Mutating a minibinder against the cell division protein ZapA

The starting design is a 93-residue minibinder whose two long helices lie against a mostly helical target, ZapA from Leptospiraceae (possibly a single domain of it). All structures and binding effects here are computed rather than measured, so they may be mistaken.

Target: MGRTVIPYSRQMQYIESSLGQYRRGLRKPDQEIFDELIRTAKLQVQAGVMASSPYPIDIMLLTMMIDLKKEILRLKKETETLRNQE

Starting design: SRKENLEEAIRLLEEVIETYDEIFESLMKMFKRLRKMRKEIEEAEDEEDAEEAQLALLKYHTKATILHLAAIIALVRLIRRLKRLIEKIKRQQ

Computed backbone of the complex, before any changes:
């Protein structure tokens, strides 16, 4: 990971531990959303989408945004269709 | 009424789009700052300065990731509300 004193595996452990602490503080419905977002993003990264970033979490965040954009565009089209039927 | 629900759906869609754009802009700023911090680590004059810079990056990266996830979860909740409203409107046809 270039010039670093803190090993990469230690950095990943810190991030994962911090995410786990955050998750435990969420209400149950939000824990379910968190888990779904993380799971689907991990599958896409493991399927061979690699960015230039050395940190998978960055790619997972981008993947989440891409998936959400697709869903928003679908809902926008549905809303416009309903509006035109008035 | 159906008309009132449609007006609410349009307002909620606008909120969803605005919230998405804000999160995306913030995420791009995070990536830009991370690139700057990584460059500072590479350019550090000695090991002590490199360690301090790396620790700062790790703390910022982790905190910023959690903040973005919190915002994304809130966005997912807005999207789910919009989806339920759209389904309600469809049943009113």
């Amino acid at each position: 990971m270039g010039r670093t004193v803190i090993p990469y595996s230690r950095q990943m452990q810190y991030i994962e531990s911090s995410l786990g602490q955050y998750r435990r503080g969420l209400r149950k419905p939000d824990q379910e959303i968190f888990d779904e977002l993380i799971r689907t993003a991990k599958l896409q990264v493991q399927a061979g989408v690699m960015a230039s970033s050395p940190y998978p979490i960055d790619i997972m965040l981008l993947t989440m945004m891409i998936d959400l954009k697709k869903e928003i565009l679908r809902l926008k089209k549905e809303t416009e269709t309903l509006r035109n039927q008035e | 009424s159906r008309k009132e629900n449609l007006e609410e759906a349009i307002r909620l869609l606008e909120e969803v789009i605005e919230t998405y754009d804000e999160i995306f802009e913030s995420l791009m700023k995070m990536f830009k700052r991370l690139r700057k911090m990584r460059k500072e680590i590479e350019e550090a004059e000695d090991e002590e300065d490199a360690e301090e810079a790396q620790l700062a990056l790790l703390k910022y990266h982790t905190k910023a990731t959690i903040l973005h996830l919190a915002a994304i979860i809130a966005l997912v909740r807005l999207i789910r509300r919009l989806k339920r409203l759209i389904e309600k409107i469809k049943r009113q046809q």

The binder's first helix runs along the target from Glu86 back to Tyr55. Its second begins near target Ile6, crosses Tyr14 and a hydrophobic patch around Leu61 and Met65, and ends near Leu82. Salt bridges flank this largely nonpolar interface.

Each variant is made from, and compared with, the working design, meaning the best one so far. Mutated residues always belong to the binder, and the residues they contact belong to the target.

1. What do Tyr20→Glu and Glu47→Asp do? Tyr20 lies against target Met65, Leu68, Lys69 and Ile72 and hydrogen-bonds to the Met65 backbone, while Glu47 grazes Arg3. Prediction: Binding is about the same, and the starting design stays. Glu20 loses the hydrogen bond and Leu68, but both it and binder Asp21 form salt bridges with target Lys69. Charge pairing may offset the lost ring.

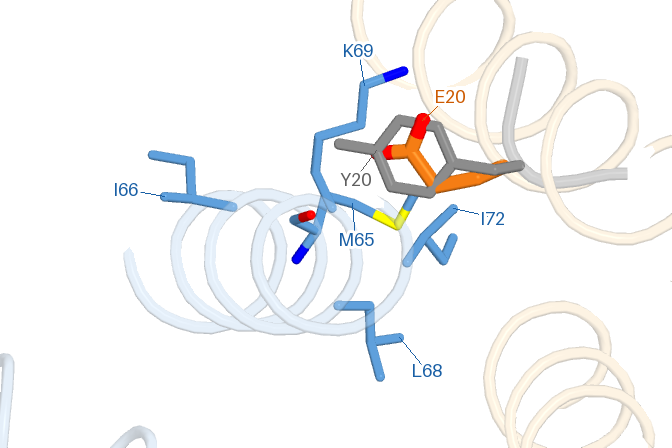
Tyr20→Glu, with the old side chain gray, the new one orange, and target Met65, Ile66, Leu68, Lys69 and Ile72 blue. Dashes in these pictures mark polar contacts in a single prediction; the description keeps to bonds found in a majority of the models.

2. How do Glu51→Leu and Ile72→Met fare? Both are in the second helix, where Glu51 has no lasting partner and Ile72 touches target Leu37 and Met65. Prediction: This variant is a better predicted binder and becomes the working design. Leu51 meets target Ile6, while Met72 leaves Leu37 and settles among Leu61, Met64, Met65 and Leu68. A long, flexible side chain plausibly suits that hydrophobic patch, though either mutation could supply the gain.

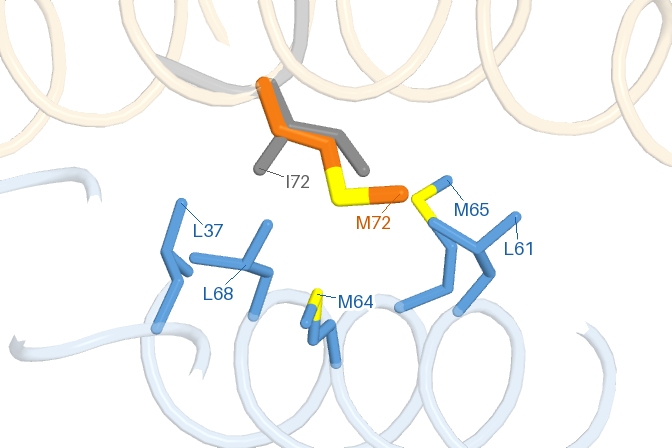
Ile72→Met among target Leu37, Leu61, Met64, Met65 and Leu68.

3. What follows from Asp21→Glu and Leu34→Ala in the first helix? Asp21 only brushes target Lys69, as Leu34 does Asp58. Prediction: The variant is predicted to bind worse and is set aside. Neither new residue keeps a partner, although binder Phe31 gains target Leu62. These small contact changes do not readily explain the loss.

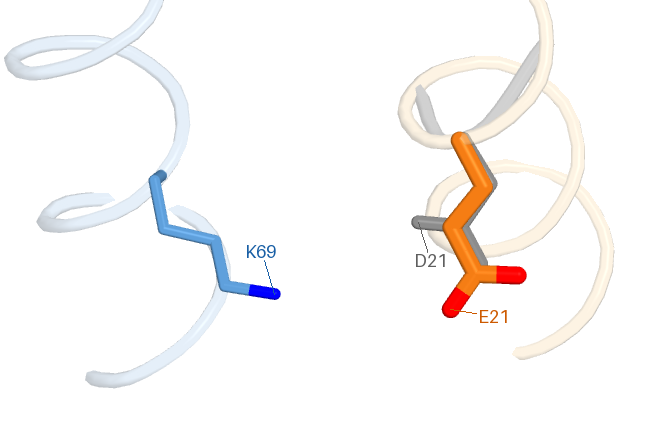
Asp21→Glu shown with target Lys69.

4. What happens with Phe24→Leu and Met72→Ile? Phe24 rests on target Met65, and Met72 spans Leu61, Met64, Met65 and Leu68. Prediction: Predicted affinity decreases, so neither mutation is kept. Leu24 still reaches Met65, but Ile72 trades Leu61, Met64 and Leu68 for Leu37. Thinner coverage of the patch is a likely cause, though losing the ring at binder position 24 may also matter.

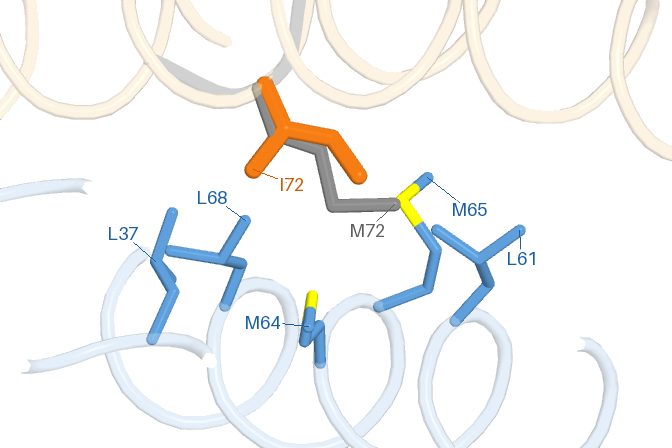
Met72→Ile beside target Leu37, Leu61, Met64, Met65 and Leu68.

5. How does binding respond to Leu51→Tyr and Val76→Phe? Leu51 contacts target Ile6, and Val76 contacts Ile33. Prediction: Predicted binding is weaker, and the working design stands. Tyr51 adds target Val5 and Phe76 adds Leu37, so touching more of the target is no guarantee of a gain. One or both rings may be too bulky to sit comfortably.

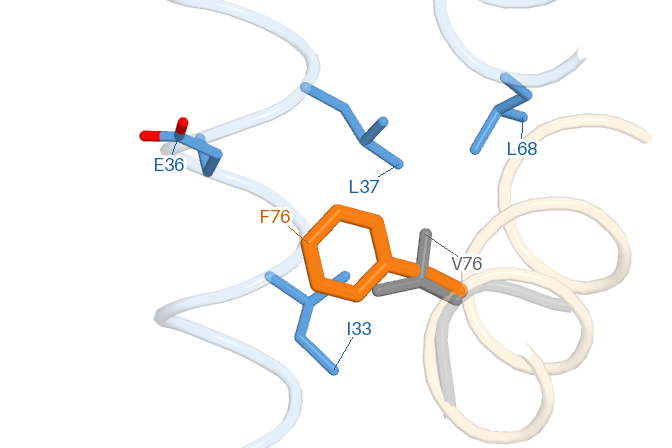
Val76→Phe with target Ile33, Glu36, Leu37 and Leu68.

6. What comes of Leu69→Ile with Met72→Ile? These second-helix neighbours share target Leu61 and Met64, and Met72 also reaches Met65 and Leu68. Prediction: The result is a poorer predicted binder and is dropped. Ile69 exchanges Met64 for Phe34, while Ile72 gains Leu37 but loses Leu61 and Leu68. Isoleucine branches close to the backbone and may lack the reach that methionine has here.

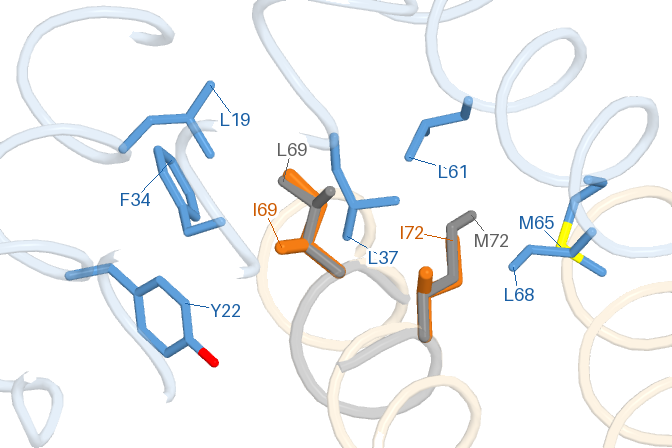
Met72→Ile and Leu69→Ile amid target residues including Phe34, Leu37, Leu61, Met65 and Leu68.

7. What is the effect of Ile17→Val and Leu51→Ser? Ile17 skims target Ile72 and Lys76, and Leu51 leans on Ile6. Prediction: Predicted affinity is essentially unchanged, and neither mutation is adopted. Ser51 hydrogen-bonds to the backbone of target Thr4, which may make up for the Ile6 contact lost at binder positions 51 and 55.

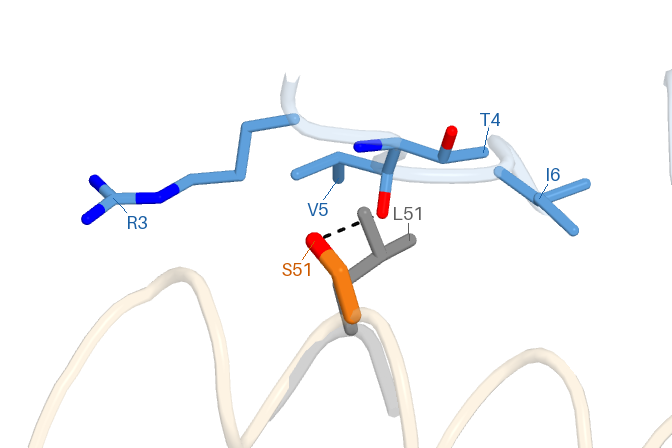
Leu51→Ser near target Arg3, Thr4, Val5 and Ile6.

8. How do Ile10→Leu and Leu58→Tyr affect binding? Ile10 touches target Arg83, while Leu58 sits against Gln11, Tyr14 and Ile15. Prediction: The pair is predicted to bind worse and is not carried forward. Leu10 adds target Thr79. Tyr58 reaches Ile6 and hydrogen-bonds to Gln11, but leaves target Ile15 to binder His61. The larger, more polar ring may fit less well, although its effect is not isolated.

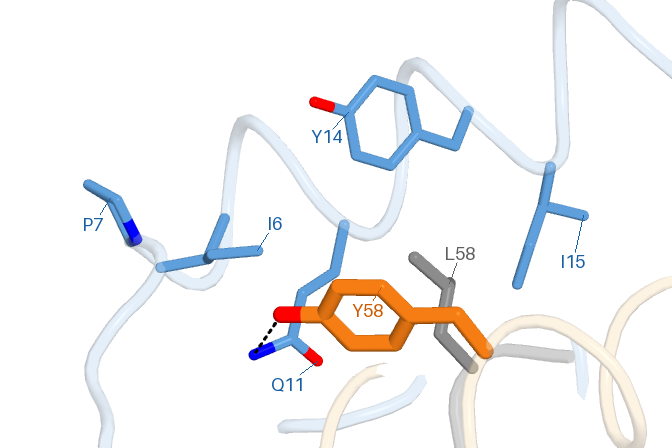
Leu58→Tyr with target Ile6, Pro7, Gln11, Tyr14 and Ile15.

9. What about Ile41→Glu with Leu58→Thr? Ile41 lightly meets target Arg3, and Leu58 covers Gln11, Tyr14 and Ile15. Prediction: Binding holds roughly level, so the working design remains. Glu41 has no stable partner, and Thr58 retains only Tyr14. Binder His61 picks up target Ile15, perhaps compensating for the smaller side chain.

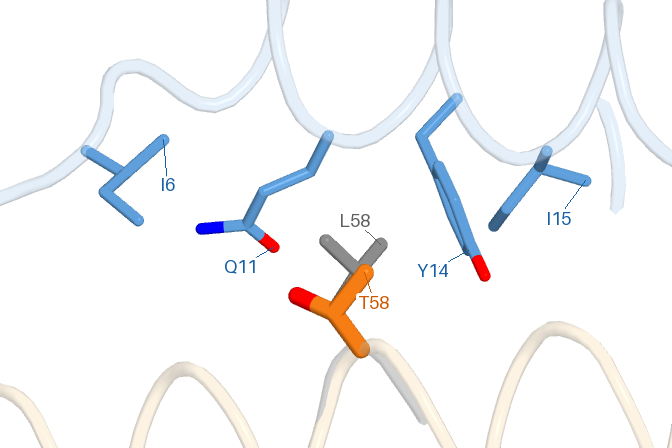
Leu58→Thr with target Ile6, Gln11, Tyr14 and Ile15.

10. What do Glu47→Ser and Leu69→Ile bring? In the working design, Glu47 touches target Arg3 and hydrogen-bonds to Thr4, and Leu69 meets Leu61 and Met64. Prediction: This is a comparable predicted binder and is not kept. Ser47 lets go of the target, while Ile69 holds Leu61 and swaps Met64 for Leu19 and Phe34. That tolerance points to Met72→Ile as the likelier liability in variant 6.

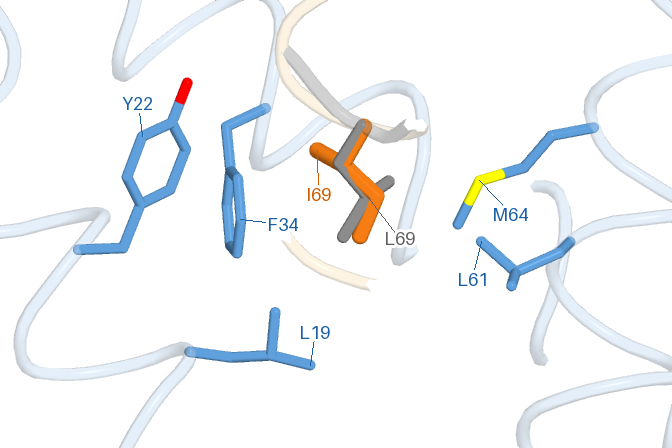
Leu69→Ile among target Leu19, Tyr22, Phe34, Leu61 and Met64.

11. How do Arg2→Lys and Ala50→Tyr compare with the working design? Arg2 forms a salt bridge with target Glu86, and Ala50 just reaches Val5. Prediction: Predicted binding is much the same, and both mutations are left behind. Lys2 loses the bridge, while Tyr50 lies against target Arg3. The effects may cancel, or both peripheral sites may matter little.

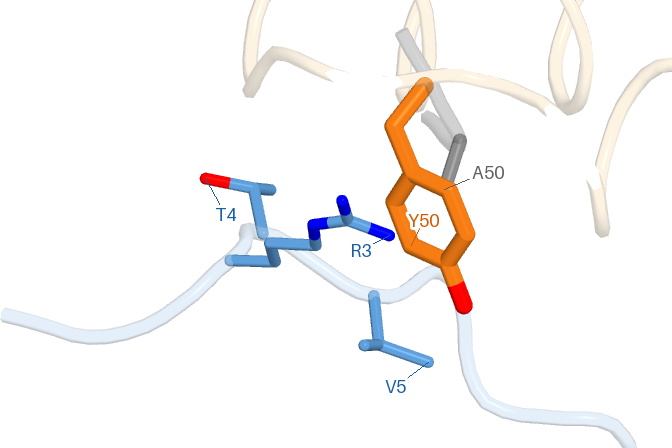
Ala50→Tyr near target Arg3, Thr4 and Val5.

12. What happens with Glu47→Asp and Leu82→Arg? Glu47 contacts target Arg3 and Thr4, hydrogen-bonding to the latter, and binder Leu82 rests on Leu75. Prediction: Predicted affinity increases, making this the working design. Asp47 merely grazes target Val5. Arg82 keeps the Leu75 contact and hydrogen-bonds to that residue's backbone and to Thr79, while binder Ile86 shifts from target Leu75 to Leu82. Arginine's nonpolar stem and polar tip may suit this site, but the gain belongs to the pair.

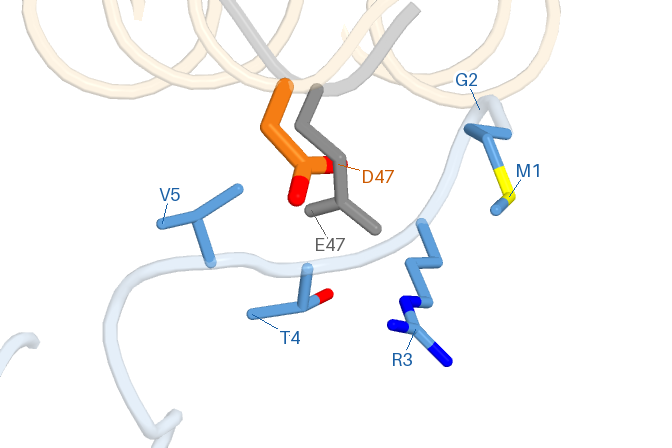
Glu47→Asp shown with target Met1, Gly2, Arg3, Thr4 and Val5.

13. What follows from Ile41→Val and Arg82→Leu? Ile41 brushes target Arg3, and Arg82 hydrogen-bonds to Thr79 and the Leu75 backbone. Prediction: The variant is predicted to bind about as well, and the working design stays. Val41 still brushes Arg3, and binder Leu82 touches Leu75 without the hydrogen bonds. This casts doubt on those bonds as the sole source of the previous gain.

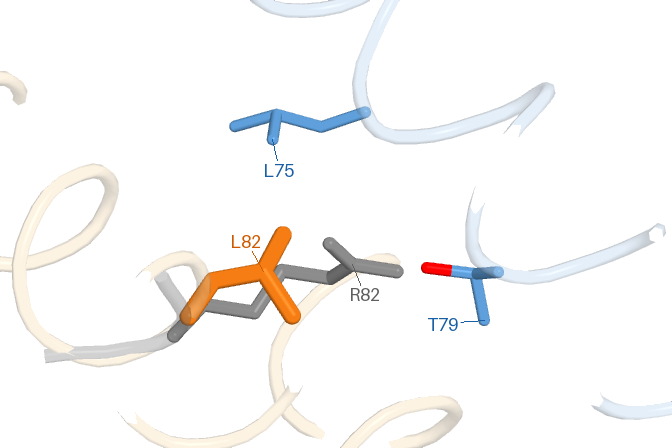
Arg82→Leu beside target Leu75 and Thr79.

14. How do Ile66→Pro and Met72→Ile fare? Ile66, midway along the second helix, contacts target Ser18 and Tyr22, and Met72 occupies the patch around Met65. Prediction: Predicted binding is far weaker, and the variant is discarded. Pro66 keeps only Tyr22, Ile72 touches just Leu37 and Met65, and binder Arg38 loses target Tyr55 and Asp58. Proline cannot donate a backbone hydrogen bond, so it may distort the helix and compound the loss of methionine.

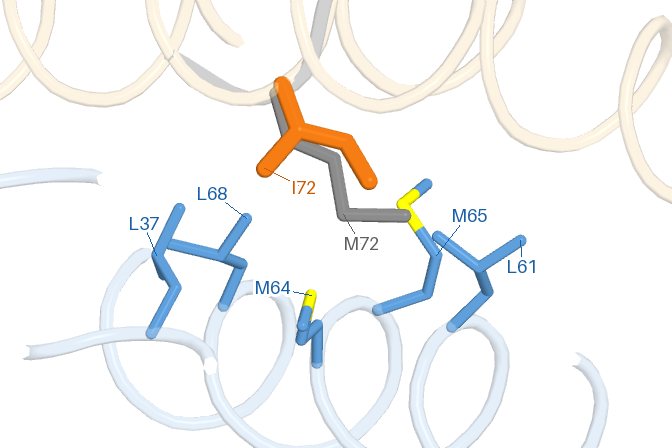
Met72→Ile with target Leu37, Leu61, Met64, Met65 and Leu68.

15. What is the effect of Ile17→Trp and Leu55→Val? Ile17 makes glancing contact with target Ile72, and Leu55 lies on Ile6. Prediction: Predicted affinity hardly moves, so neither is retained. Trp17 spreads over target Lys69, Ile72 and Leu73, whereas the shorter Val55 nearly loses Ile6. A gain on one helix may balance a loss on the other.

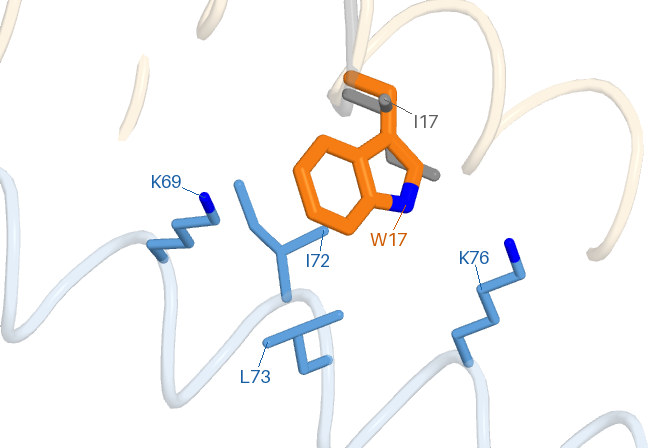
Ile17→Trp near target Lys69, Ile72, Leu73 and Lys76.

16. What if Ile17→Trp comes with Tyr20→Trp? Ile17 skims target Ile72, while Tyr20 covers Met65, Leu68, Lys69 and Ile72 and hydrogen-bonds to the Met65 backbone. Prediction: Binding is again similar, leaving the working design in place. Trp20 preserves the tyrosine's interactions, and Trp17 meets target Lys69, Ile72, Leu73 and Lys76. Extra aromatic surface along this stretch seems to add little.

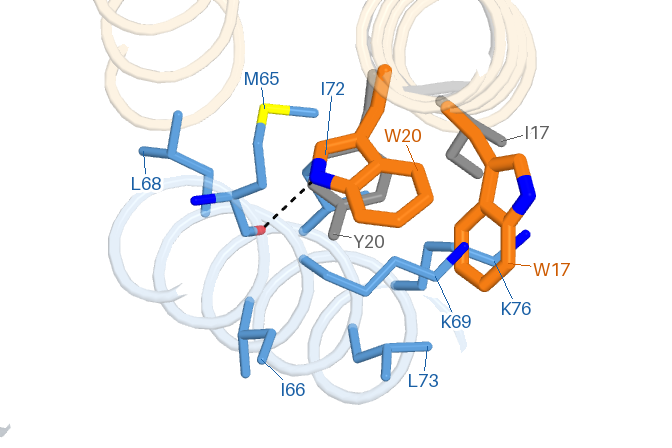
Tyr20→Trp and Ile17→Trp along target residues including Met65, Leu68, Lys69, Ile72, Leu73 and Lys76.

17. How does binding respond to Arg82→Met and Lys90→Asp? Arg82 engages target Leu75 and Thr79, and Lys90 pairs with Glu78. Prediction: The variant is an equivalent predicted binder and is not adopted. Met82 keeps Leu75 without hydrogen bonds, and Asp90 loses the salt bridge, only grazing target Leu82. These polar links may be dispensable, or a new bridge from binder Arg80 to target Glu32 may compensate.

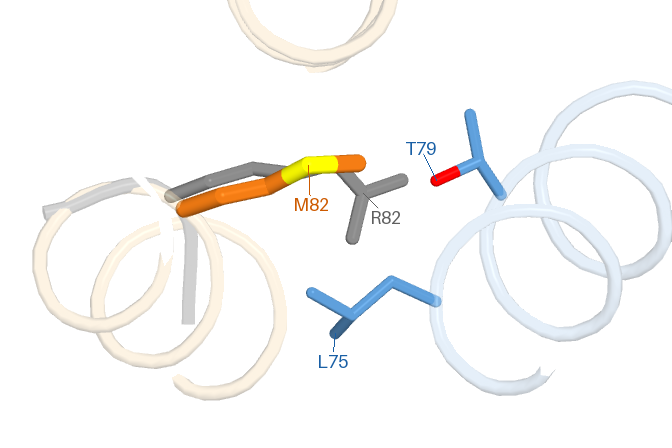
Arg82→Met beside target Leu75 and Thr79.

18. What do Thr65→Asp and Val76→Phe do? Thr65 nestles among target Leu19, Ile57 and Leu61, and Val76 touches Ile33. Prediction: Predicted affinity decreases, and the working design stands. Asp65 loses Leu19 and puts a negative charge in nonpolar surroundings near target Asp58, which is probably costly. Phe76 adds Leu37, but it also appears in the weaker variant 5 and may share responsibility.

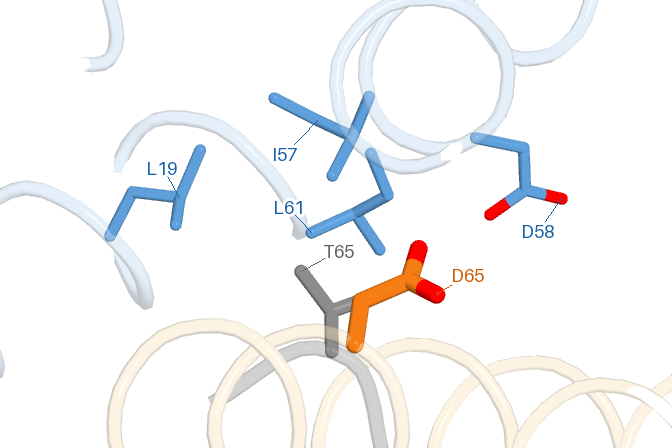
Thr65→Asp among target Leu19, Ile57, Asp58 and Leu61.

19. What comes of Leu27→Asn and Ile89→Leu? Leu27 sits against target Leu61, and Ile89 now only brushes target Leu82. Prediction: Predicted binding is about level, and neither mutation is kept. Asn27 lightly meets Leu61 and Met65, Leu89 behaves like its predecessor, and binder Met72 loses target Leu61. A new salt bridge from binder Glu7 to target Arg83 might offset the looser packing.

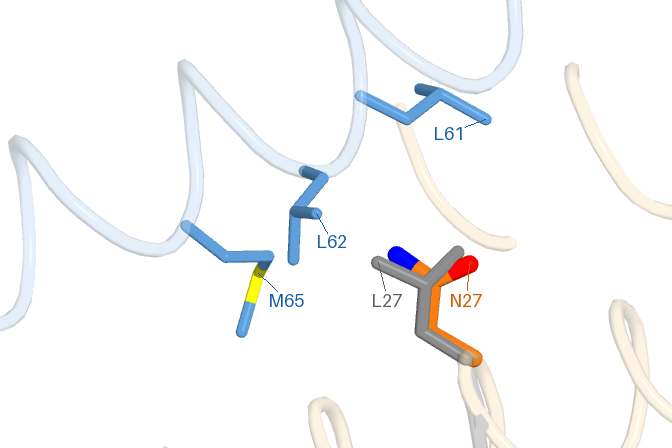
Leu27→Asn near target Leu61, Leu62 and Met65.

The best design overall is variant 12, which carries Glu47→Asp, Glu51→Leu, Ile72→Met and Leu82→Arg. It is predicted to bind far better than the starting design, and its interface is modelled with confidence.

Final design: SRKENLEEAIRLLEEVIETYDEIFESLMKMFKRLRKMRKEIEEAEDDEDALEAQLALLKYHTKATILHLAAMIALVRLIRRRKRLIEKIKRQQ

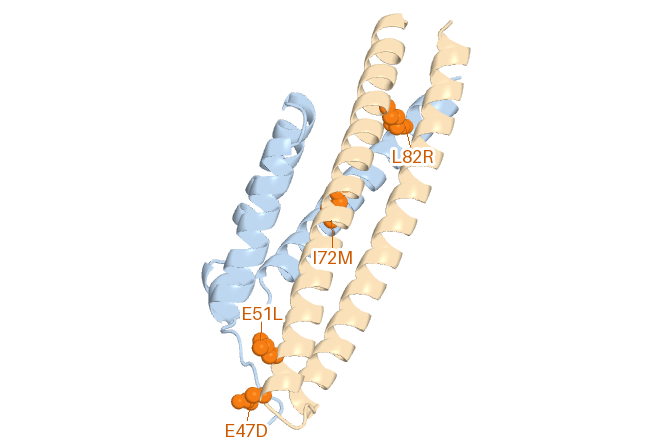
The final complex, with the target pale blue, the binder pale orange and the side chains that differ from the start as orange spheres.

For this target, the predictions favor a well-fitted hydrophobic centre. Binder Met72 reaches across target Leu61, Met64, Met65 and Leu68, and every variant returning it to isoleucine is predicted to bind worse, though always alongside another mutation. Nearby, the favored binder has a small, uncharged Thr65, leucine or isoleucine at 69, and a compact Val76. Leu58 covers target Tyr14, with threonine tolerated, and Tyr20 lies over target Met65 and Lys69, where tryptophan or a salt-bridging glutamate also serves.

The edges appear more permissive. Leu51, Asp47 and Arg82 each arrive in a favorable pair, yet serine at 51 and leucine or methionine at 82 give similar predicted binding. Binder Arg38, Arg77 and Lys83 complement target Asp58, Asp30 and Glu71, although no variant mutates them.

With the caution that all mutations come in pairs, the predictions disfavor proline at binder position 66, a negative charge at 65, aromatic rings at 51, 58 and 76, and the combination of Asp21→Glu with Leu34→Ala. Overall they favor intact helices and side chains that fit the central patch over added bulk.